# Shaping an antibody Fv against a NUDIX domain-containing protein

Target, a NUDIX domain-containing protein: MNSRTIVSAIIEKDNKLLFGRKSPNIGPYPNTWHLLGGGMKKNETFESAVRREVKEEANIDVEIIEKVGVDEDDEPNKHGQLTHYIFHVYKVRYISGEIKPGDDITELKWIDKDKINELDLCRPSKKLFSD

Starting Fv: VH: EVQLVESGGGLVQPGGSLRLSCAASGFIFSSITMHWVRQAPGKGLEWVGWIFPEYSFKNYADSVKGRFTISADTSKNTAYLQMNSLRAEDTAVYYCAREHIDPRIGRSVFGTFGYWGQGTLVTVSS VL: DIQMTQSPSSLSASVGDRVTITCRASQDDLEGFAWYQQKPGKAPKLLIYSASNLDSGVPSRFSGSGSGTDFTLTISSLQPEDFATYYCQQQFLSRSTFGQGTKVEIK

Here is the predicted structure of the unmutated complex.
């Protein structure tokens, strides 16, 4: 089984968190809301990857607050191959920029922290934000 | 001043249940990872699990997964360890611990324990 | 999980001696490494974080070194208050493992 390391960003602005949604059939966890993030580049730190992915997907700058933890999940990739995903999750704060969907992201949404469970979240985000 | 106070330890029979509490003060409880670490009498330290209270994100050592549940109540600044299906090998002093803050950069060092409570004893015996 | 082999398991030394304690990890590329001191009946106390950084208030006679799989705690001139058990700890993928401990007895 293939393994893939992902960074994920809990992006905070005031009392809201930023989530993204991809076009159907792109990547794992289709048709759900998810944290922004993605794979590592060669010789990249996790924090550098977080800042880069957030910039690519949402066109904003963020500062790292802290590492939240690491989680793991098995999910078919976009080619149907079962893949072991390792998620390095970071809490970050919005600094600047106007959000603009980029890369594979088709929609971005700021959600009040107390309303996150009203979204149709991907499985890793459901675990992270469970009551 | 950071303080961590464990409570809830005691004597319990095998197969029984017990809930430990870790009352925290002196820091922003919701935004830092809390850990449970145990030490059997005369033995070394064993990491049990952690929780990030704000999002209730958590992980467990394999030895306790499926039997123990970590939770937190941010309104009470308290972390909990619910222990079910207890076994004799779960007999230990249980510590809660908070991550170290690296003063050079002002951020937590994940998985390094800068502050510890004084521990609460759990004895699992017939 | 990653195995931590700590040695020696115990030692006796005189005040003023240089003491060296080692830990070996079963793999490299660890994400965190620390040393703790524990006195009887007390909670552990952090000495060294990130392999070589001395925690605030820890005497300068303590030092940590190492990378990859091999890590060392050194006490340059042992003092009577250094009687304790010492533990190394690694962190990788948000999971932790401790060494078995080294008991230091002052002769």
């Amino acid at each position: 089984m293939n393994s893939r390391t992902i960074v994920s960003a809990i992006i905070e602005k005031d009392n809201k968190l930023l989530f993204g949604r991809k076009s159907p059939n792109i990547g794992p966890y289709p048709n759900t809301w998810h944290l922004l993030g993605g794979g590592m580049k060669k010789n990249e730190t996790f924090e550098s990857a977080v800042r880069r992915e957030v910039k690519e997907e949402a066109n904003i700058d963020v500062e790292i607050i802290e590492k939240v933890g690491v989680d793991e999940d098995d999910e078919p990739n976009k080619h149907g191959q079962l893949t072991h995903y390792i998620f390095h999750v970071y809490k970050v704060r919005y600094i600047s920029g106007e959000i603009k969907p980029g890369d594979d992201i088709t929609e971005l949404k700021w959600i009040d922290k107390d309303k996150i469970n009203e979204l149709d979240l991907c499985r890793p985000s459901k675990k992270l934000f469970s009551d | 001043e950071v303080q961590l106070v464990e409570s809830g330890g005691g004597l319990v029979q095998p197969g029984g249940s017990l809930r430990l509490s870790c009352a925290a003060s002196g820091f922003i409880f919701s935004s830092i990872t809390m850990h449970w670490v145990r030490q059997a009498p005369g033995k070394g330290l064993e990491w049990v699990g952690w929780i990030f209270p704000e999002y209730s994100f958590k992980n467990y050592a394999d030895s306790v997964k499926g039997r123990f549940t970590i939770s937190a109540d941010t309104s009470k600044n308290t972390a909990y360890l619910q222990m079910n299906s207890l076994r004799a090998e779960d007999t230990a002093v249980y510590y809660c611990a908070r991550e170290h803050i690296d003063p050079r950069i002002g951020r937590s060092v994940f998985g390094t324990f800068g502050y510890w409570g004084q521990g609460t004893l759990v004895t699992v015996s017939s | 999980d990653i195995q931590m082999t700590q040695s020696p398991s115990s030692l006796s030394a005189s005040v003023g001696d240089r003491v060296t304690i080692t830990c070996r990890a079963s793999q490299d590329d660890l994400e965190g490494f620390a040393w703790y001191q524990q006195k009887p009946g007390k909670a552990p106390k952090l000495l060294i974080y990130s392999a070589s950084n001395l925690d605030s208030g820890v005497p300068s006679r303590f030092s940590g070194s190492g990378s990859g799989t091999d890590f060392t705690l050194t006490i340059s001139s042992l003092q009577p208050e250094d009687f304790a058990t010492y533990y190394c700890q690694q962190q990788f993928l948000s999971r932790s493992t401790f060494g078995q401990g080294t008991k230091v007895e002052i002769k």

The site centred on the target's strand from I64 to E72, where V68, G69 and V70 lay between charged residues. Nearby were hydrophobic I10, L128 and F129, and charged E47, K91 and K113.

Binder residues are marked HC (heavy chain) or LC (light chain), and unmarked residues are the target's. Numbering is sequential along each chain. Structures and binding outcomes alike were computed, not measured in the lab. Each mutant was built from the parent sequence, the best design so far, and replaced it only if predicted to be better.

## 1. HC Y55->R + LC L93->T

The model's output for HC Y55->R + LC L93->T was severely impaired binding. In the parent sequence, HC Y55 rested against I10 and F129, and LC L93 against V70. The mutant could not be placed reliably on the target. Both changes put more polar side chains at hydrophobic contacts, so either could have been responsible.

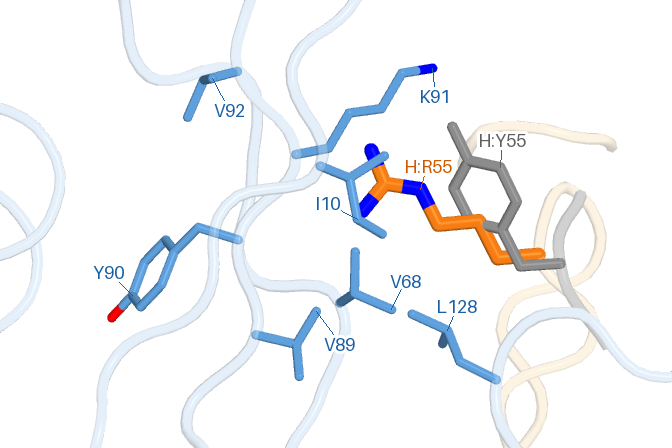
HC Y55->R laid onto the parent's pose near I10, V68, K91 and L128, with the old side chain gray, the new one orange and target residues blue. Each close-up shows one of several predicted models, with close polar atoms joined by dashes; the text goes by what most predictions agree on, which may be fewer bonds.

## 2. HC F57->L

Judged against the parent sequence, HC F57->L conferred essentially no change in predicted binding. Leucine touched V68, G69, D71 and L128, just as phenylalanine had, suggesting that a smaller hydrophobic side chain sufficed in this version of CDR-H2. The change was not kept.

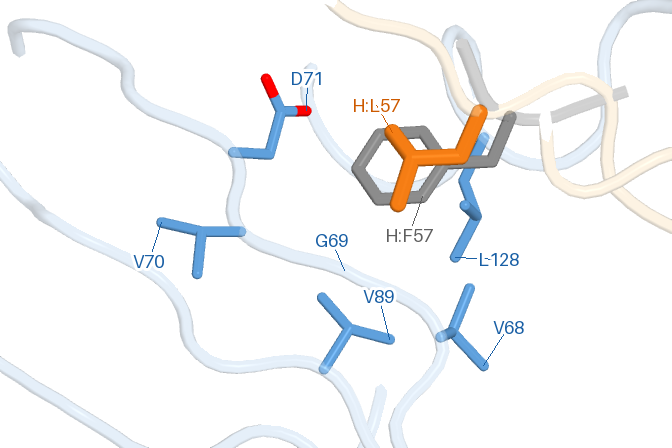
HC F57->L beside V68, G69, D71 and L128.

## 3. HC S31->Y

Put simply, HC S31->Y was predicted to make the binder stick far less tightly. This CDR-H1 serine had only grazed E66 and K91. A bulky ring may not have fitted there, although no dependable pose emerged to show it.

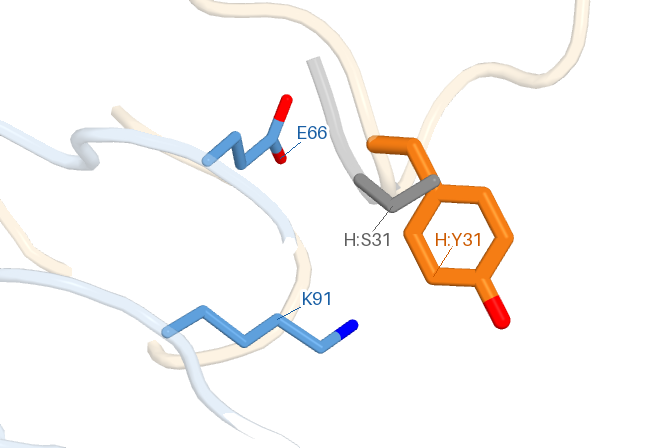
HC S31->Y near E66 and K91.

## 4. HC S31->T

For HC S31->T, the model returned impaired binding. Threonine kept the hydroxyl and added just a methyl group, yet the binding pose became uncertain. Together with the larger loss from tyrosine, this suggested little tolerance for bulk beside E66 and K91.

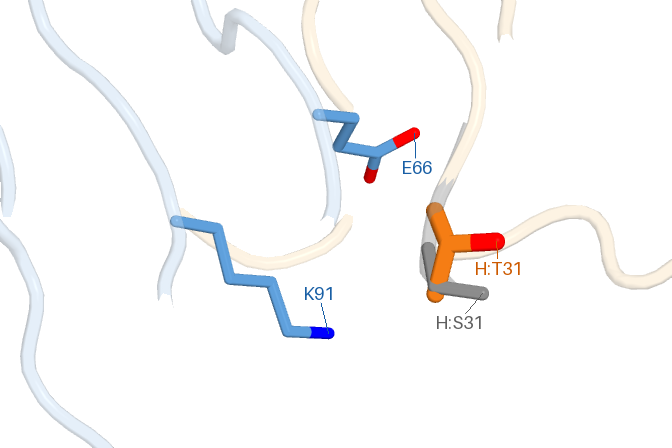
HC S31->T near E66 and K91.

## 5. HC S31->K + HC F110->S

Relative to the parent sequence, HC S31->K + HC F110->S conferred greatly diminished predicted binding. HC F110, in CDR-H3, had covered K67, V68 and G69, a surface serine was probably too small to span. Lysine also enlarged HC position 31, near positive K91. No reliable pose resulted, and the two effects could not be separated.

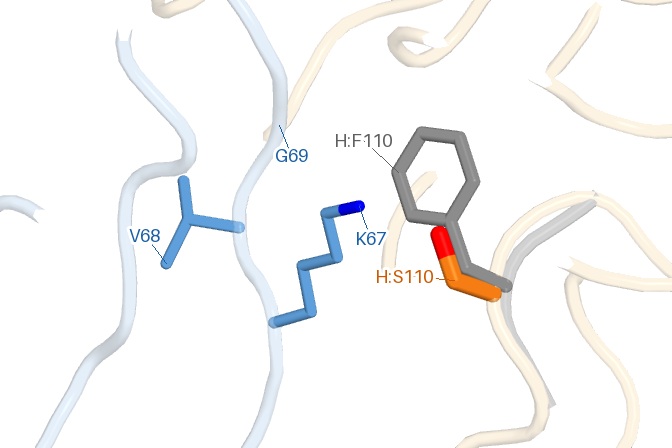
HC F110->S beside K67, V68 and G69.

## 6. HC Y55->N

In short, HC Y55->N made the modelled binder stick much less tightly. The mutant had no trustworthy pose, but short, polar asparagine was unlikely to replace the ring's packing against I10 and F129. This single change showed that the tyrosine mattered in its own right.

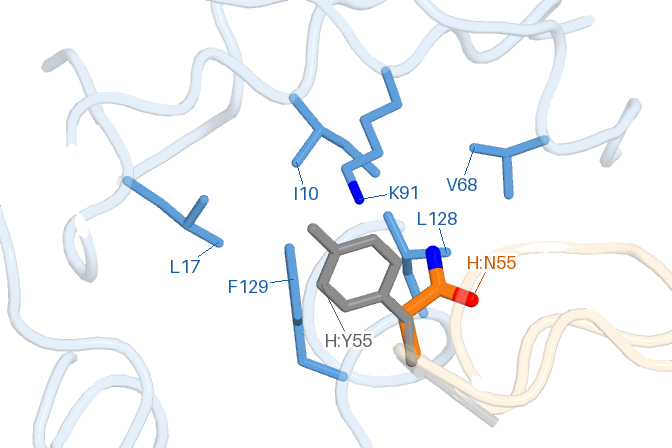
HC Y55->N laid onto the parent's pose, near I10, L17 and F129.

## 7. HC E54->D

The model reported impaired binding for HC E54->D. The glutamate had formed salt bridges with K91 and K113, despite lying near negative E12. Aspartate kept the charge but was one carbon shorter, and perhaps could not reach both lysines. Its pose was too uncertain to tell.

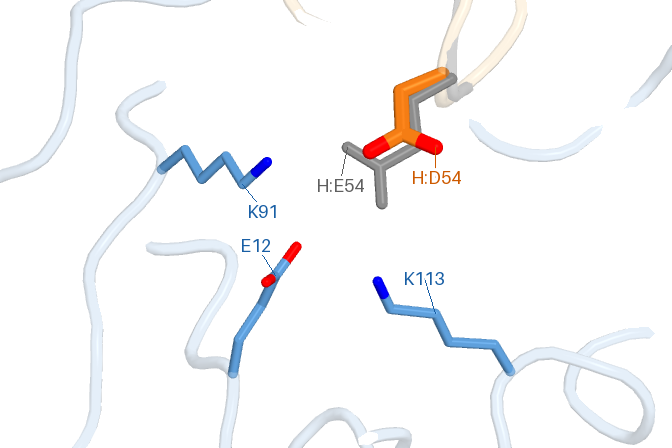
HC E54->D among E12, K91 and K113.

## 8. HC Y55->N + HC R107->N

Against the parent sequence, HC Y55->N + HC R107->N conferred sharply diminished computed binding. The pair removed both the ring on I10 and F129 and the charge paired with E47, leaving no credible pose. Since HC Y55->N was already very damaging alone, the arginine's contribution remained unknown.

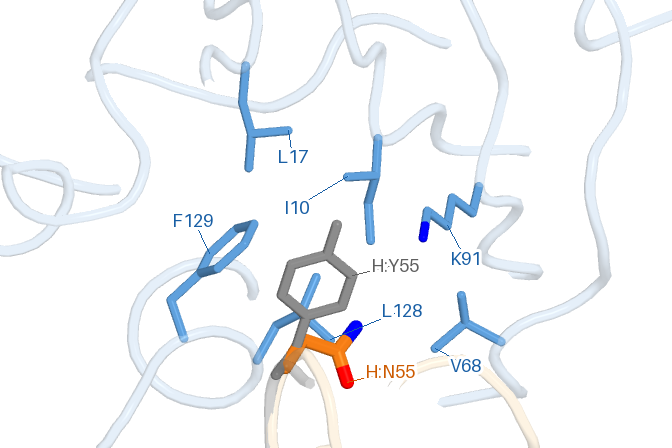
HC Y55->N superimposed on the parent's pose, near I10, L128 and F129.

## 9. LC S94->R

Simply put, LC S94->R was expected to make the binder hold far less tightly. This CDR-L3 serine had nestled against V70 and hydrogen-bonded to its backbone. Arginine was plausibly too long for so close an approach, but its contacts could not be established.

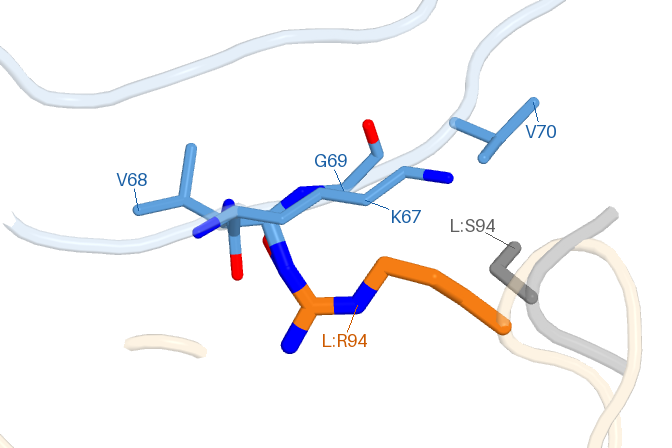
LC S94->R beside K67, V68, G69 and V70.

## 10. HC S56->K

The model's output for HC S56->K was improved binding. Serine had brushed L128 and S130, and lysine did the same while just reaching D131. Attraction to that aspartate may have helped, although such faint contacts did not fully explain the gain. This mutant became the parent sequence.

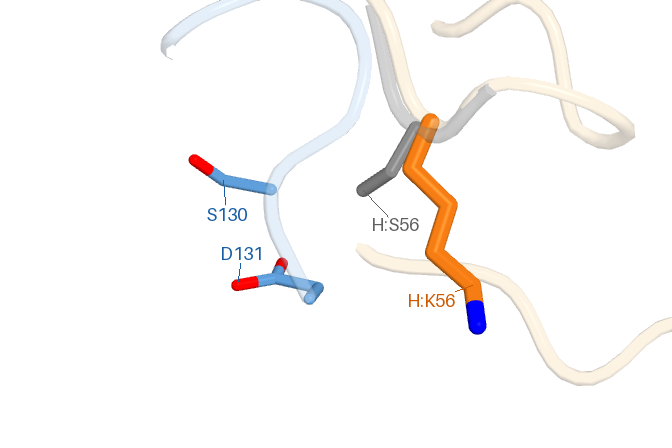
HC S56->K near S130 and D131.

## 11. LC S94->V

Judged against the new parent sequence, LC S94->V conferred diminished predicted binding. Valine spread across V70, D71 and E72 but had no hydroxyl to bond with the V70 backbone. In this setting, the wider packing apparently did not repay the lost hydrogen bond.

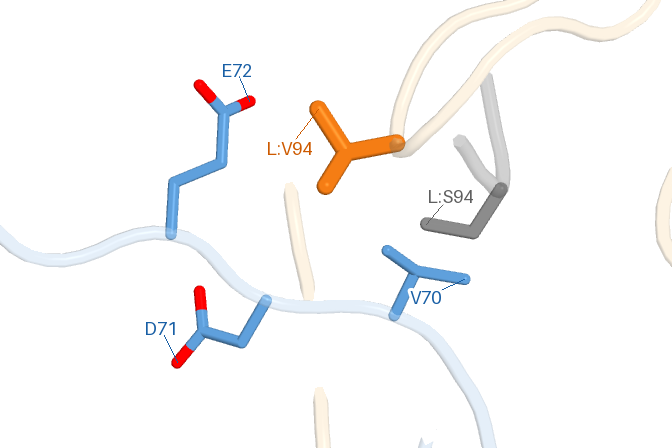
LC S94->V beside V70, D71 and E72.

## 12. HC F52->R

Put simply, HC F52->R was predicted to make the binder stick more tightly. Arginine preserved phenylalanine's packing on V68 and added a salt bridge to E66, which seemingly outweighed its closeness to positive K91. Elsewhere, HC Y55 reached V68 and HC K58 hydrogen-bonded to the S130 backbone, while HC F110 left K67. The change was carried forward.

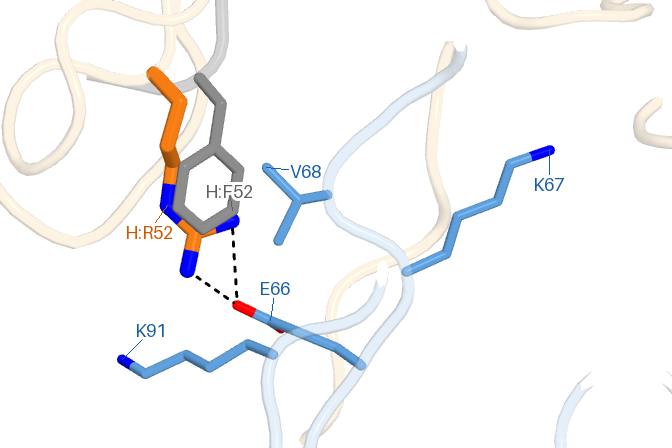
HC F52->R among E66, K67, V68 and K91.

## 13. HC T33->N + LC S94->V

For HC T33->N + LC S94->V, the model returned improved binding. HC T33 had made no consistent contact, whereas asparagine hydrogen-bonded to the V68 backbone. LC V94 again traded serine's backbone bond for packing along V70, D71 and E72. Hydrogen bonds also appeared from HC N59 to D71 and from the HC S108 backbone to E66. HC F110 shifted from V68 to V70, which LC L93 no longer touched.

The valine's earlier setback suggested a role for the asparagine, but the parent sequence had since changed and the asparagine was never tested alone. Both changes were kept.

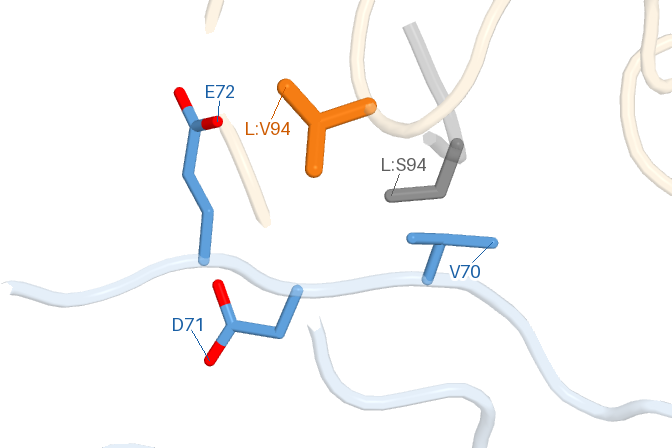
LC S94->V beside V70, D71 and E72, with the old binder laid onto the new pose.

## 14. HC F57->L

Compared with the current parent sequence, HC F57->L conferred greatly diminished predicted binding. By now the phenylalanine lay against V68, D71, V89 and L128, and its backbone bonded to that of L128. Leucine lost V68 and that bond. Its neighbours also let go: HC E54 of K113, HC Y55 of L17, and HC K58 of S130. A once neutral change had become costly, perhaps because the ring now held the whole loop in place.

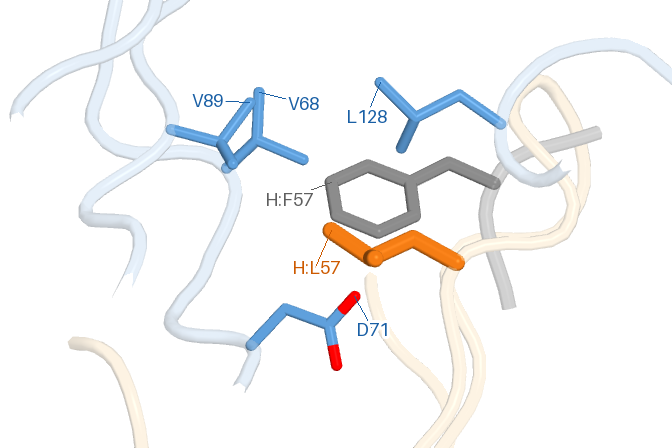
HC F57->L among V68, D71, V89 and L128.

## 15. LC V94->R

In plain terms, LC V94->R made the modelled binder stick less tightly. Arginine retained only E72 of valine's contacts, giving up V70 and D71 and forming no salt bridge, although HC F110 regained V68. As in mutant 9, the position seemed to prefer a compact side chain.

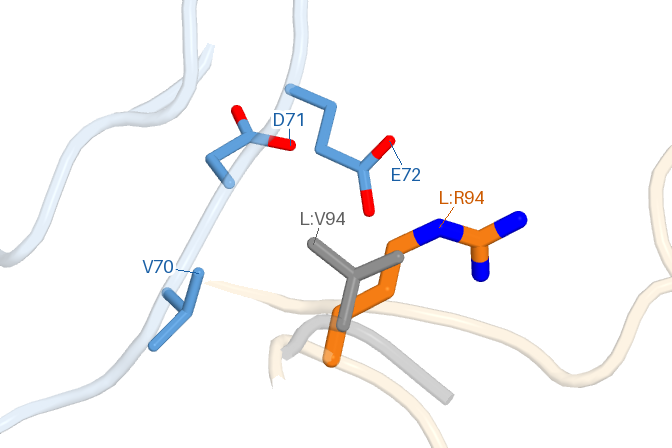
LC V94->R beside V70, D71 and E72.

## 16. HC F57->L + LC L93->G

The model reported impaired binding for HC F57->L + LC L93->G. HC L57 picked up G69 but lost V68, V89 and the backbone bond to L128. LC G93 gave up leucine's packing on I86 and merely skimmed V70. HC E54 lost its bridge to K113, and HC Y55 its hydrogen bond to E12. The contacts did not clearly explain why the pair cost less than HC F57->L alone.

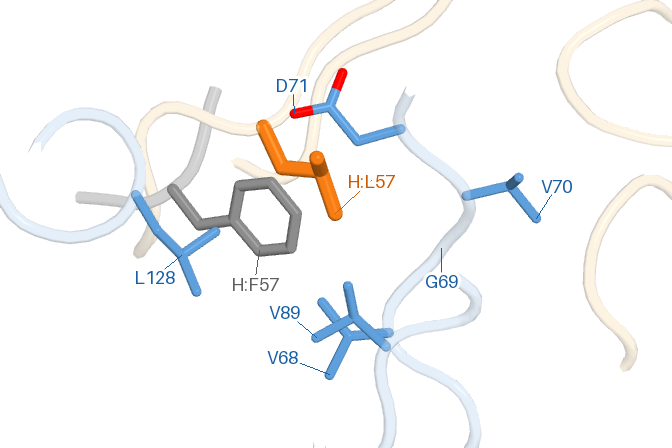
HC F57->L near V68, G69, D71, V89 and L128.

## 17. HC F57->L + HC S108->K

Judged against the parent sequence, HC F57->L + HC S108->K conferred much weaker predicted binding. HC K108 replaced serine's hydrogen bonds to E66 with packing and a salt bridge. HC L57 held only D71 and L128, and its neighbours lost the same contacts as in mutant 14. The new bridge evidently did not compensate, though the lysine's own effect was not isolated.

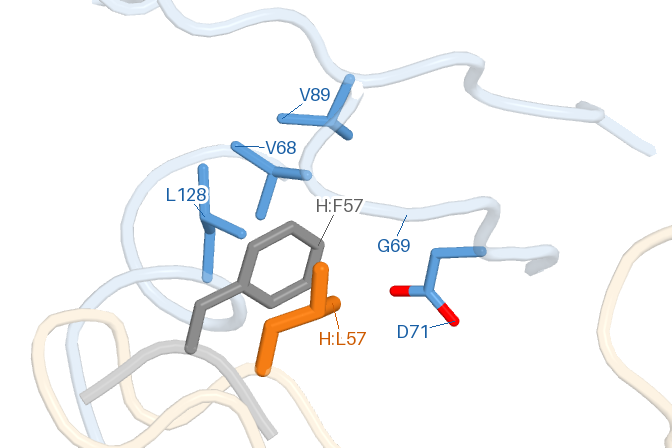
HC F57->L surrounded by V68, G69, D71, V89 and L128.

## The best design and what the target favored

Mutant 13 was the best overall: VH: EVQLVESGGGLVQPGGSLRLSCAASGFIFSSINMHWVRQAPGKGLEWVGWIRPEYKFKNYADSVKGRFTISADTSKNTAYLQMNSLRAEDTAVYYCAREHIDPRIGRSVFGTFGYWGQGTLVTVSS VL: DIQMTQSPSSLSASVGDRVTITCRASQDDLEGFAWYQQKPGKAPKLLIYSASNLDSGVPSRFSGSGSGTDFTLTISSLQPEDFATYYCQQQFLVRSTFGQGTKVEIK

It carried HC T33->N + HC F52->R + HC S56->K + LC S94->V. It was predicted to bind far better than the starting Fv, with a confidently modelled interface.

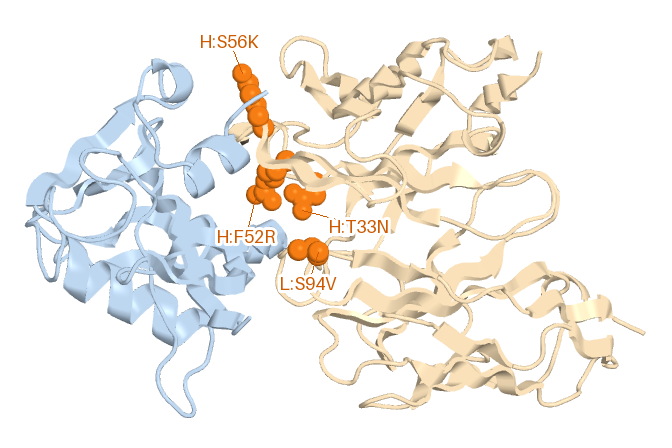
The final complex, with the target pale blue, the binder pale orange and side chains changed from the start as orange spheres.

The predictions favored an interface carried largely by CDR-H2, with two aromatic anchors: HC Y55 against I10, L17 and F129, and HC F57 against V68, V89 and L128. Around them, long charged side chains met opposite charges. In the final design, HC R52 paired with E66, HC E54 with K91 and K113, and HC K56 with D131.

Along the target's strand, the favored combination was a hydrogen-bonding HC N33 at the V68 backbone with a compact LC V94 beside V70. HC W50 and HC F110 covered G69, HC R107 paired with E47, and LC E31 with K67, although none of these four was tested alone.

The predictions argued against enlarging HC S31, shortening HC E54, replacing the HC Y55 ring with a polar side chain, or putting arginine at LC position 94. They also disfavored leucine at HC position 57 in the refined interface, so a change tolerated in one parent sequence needed checking again in the next.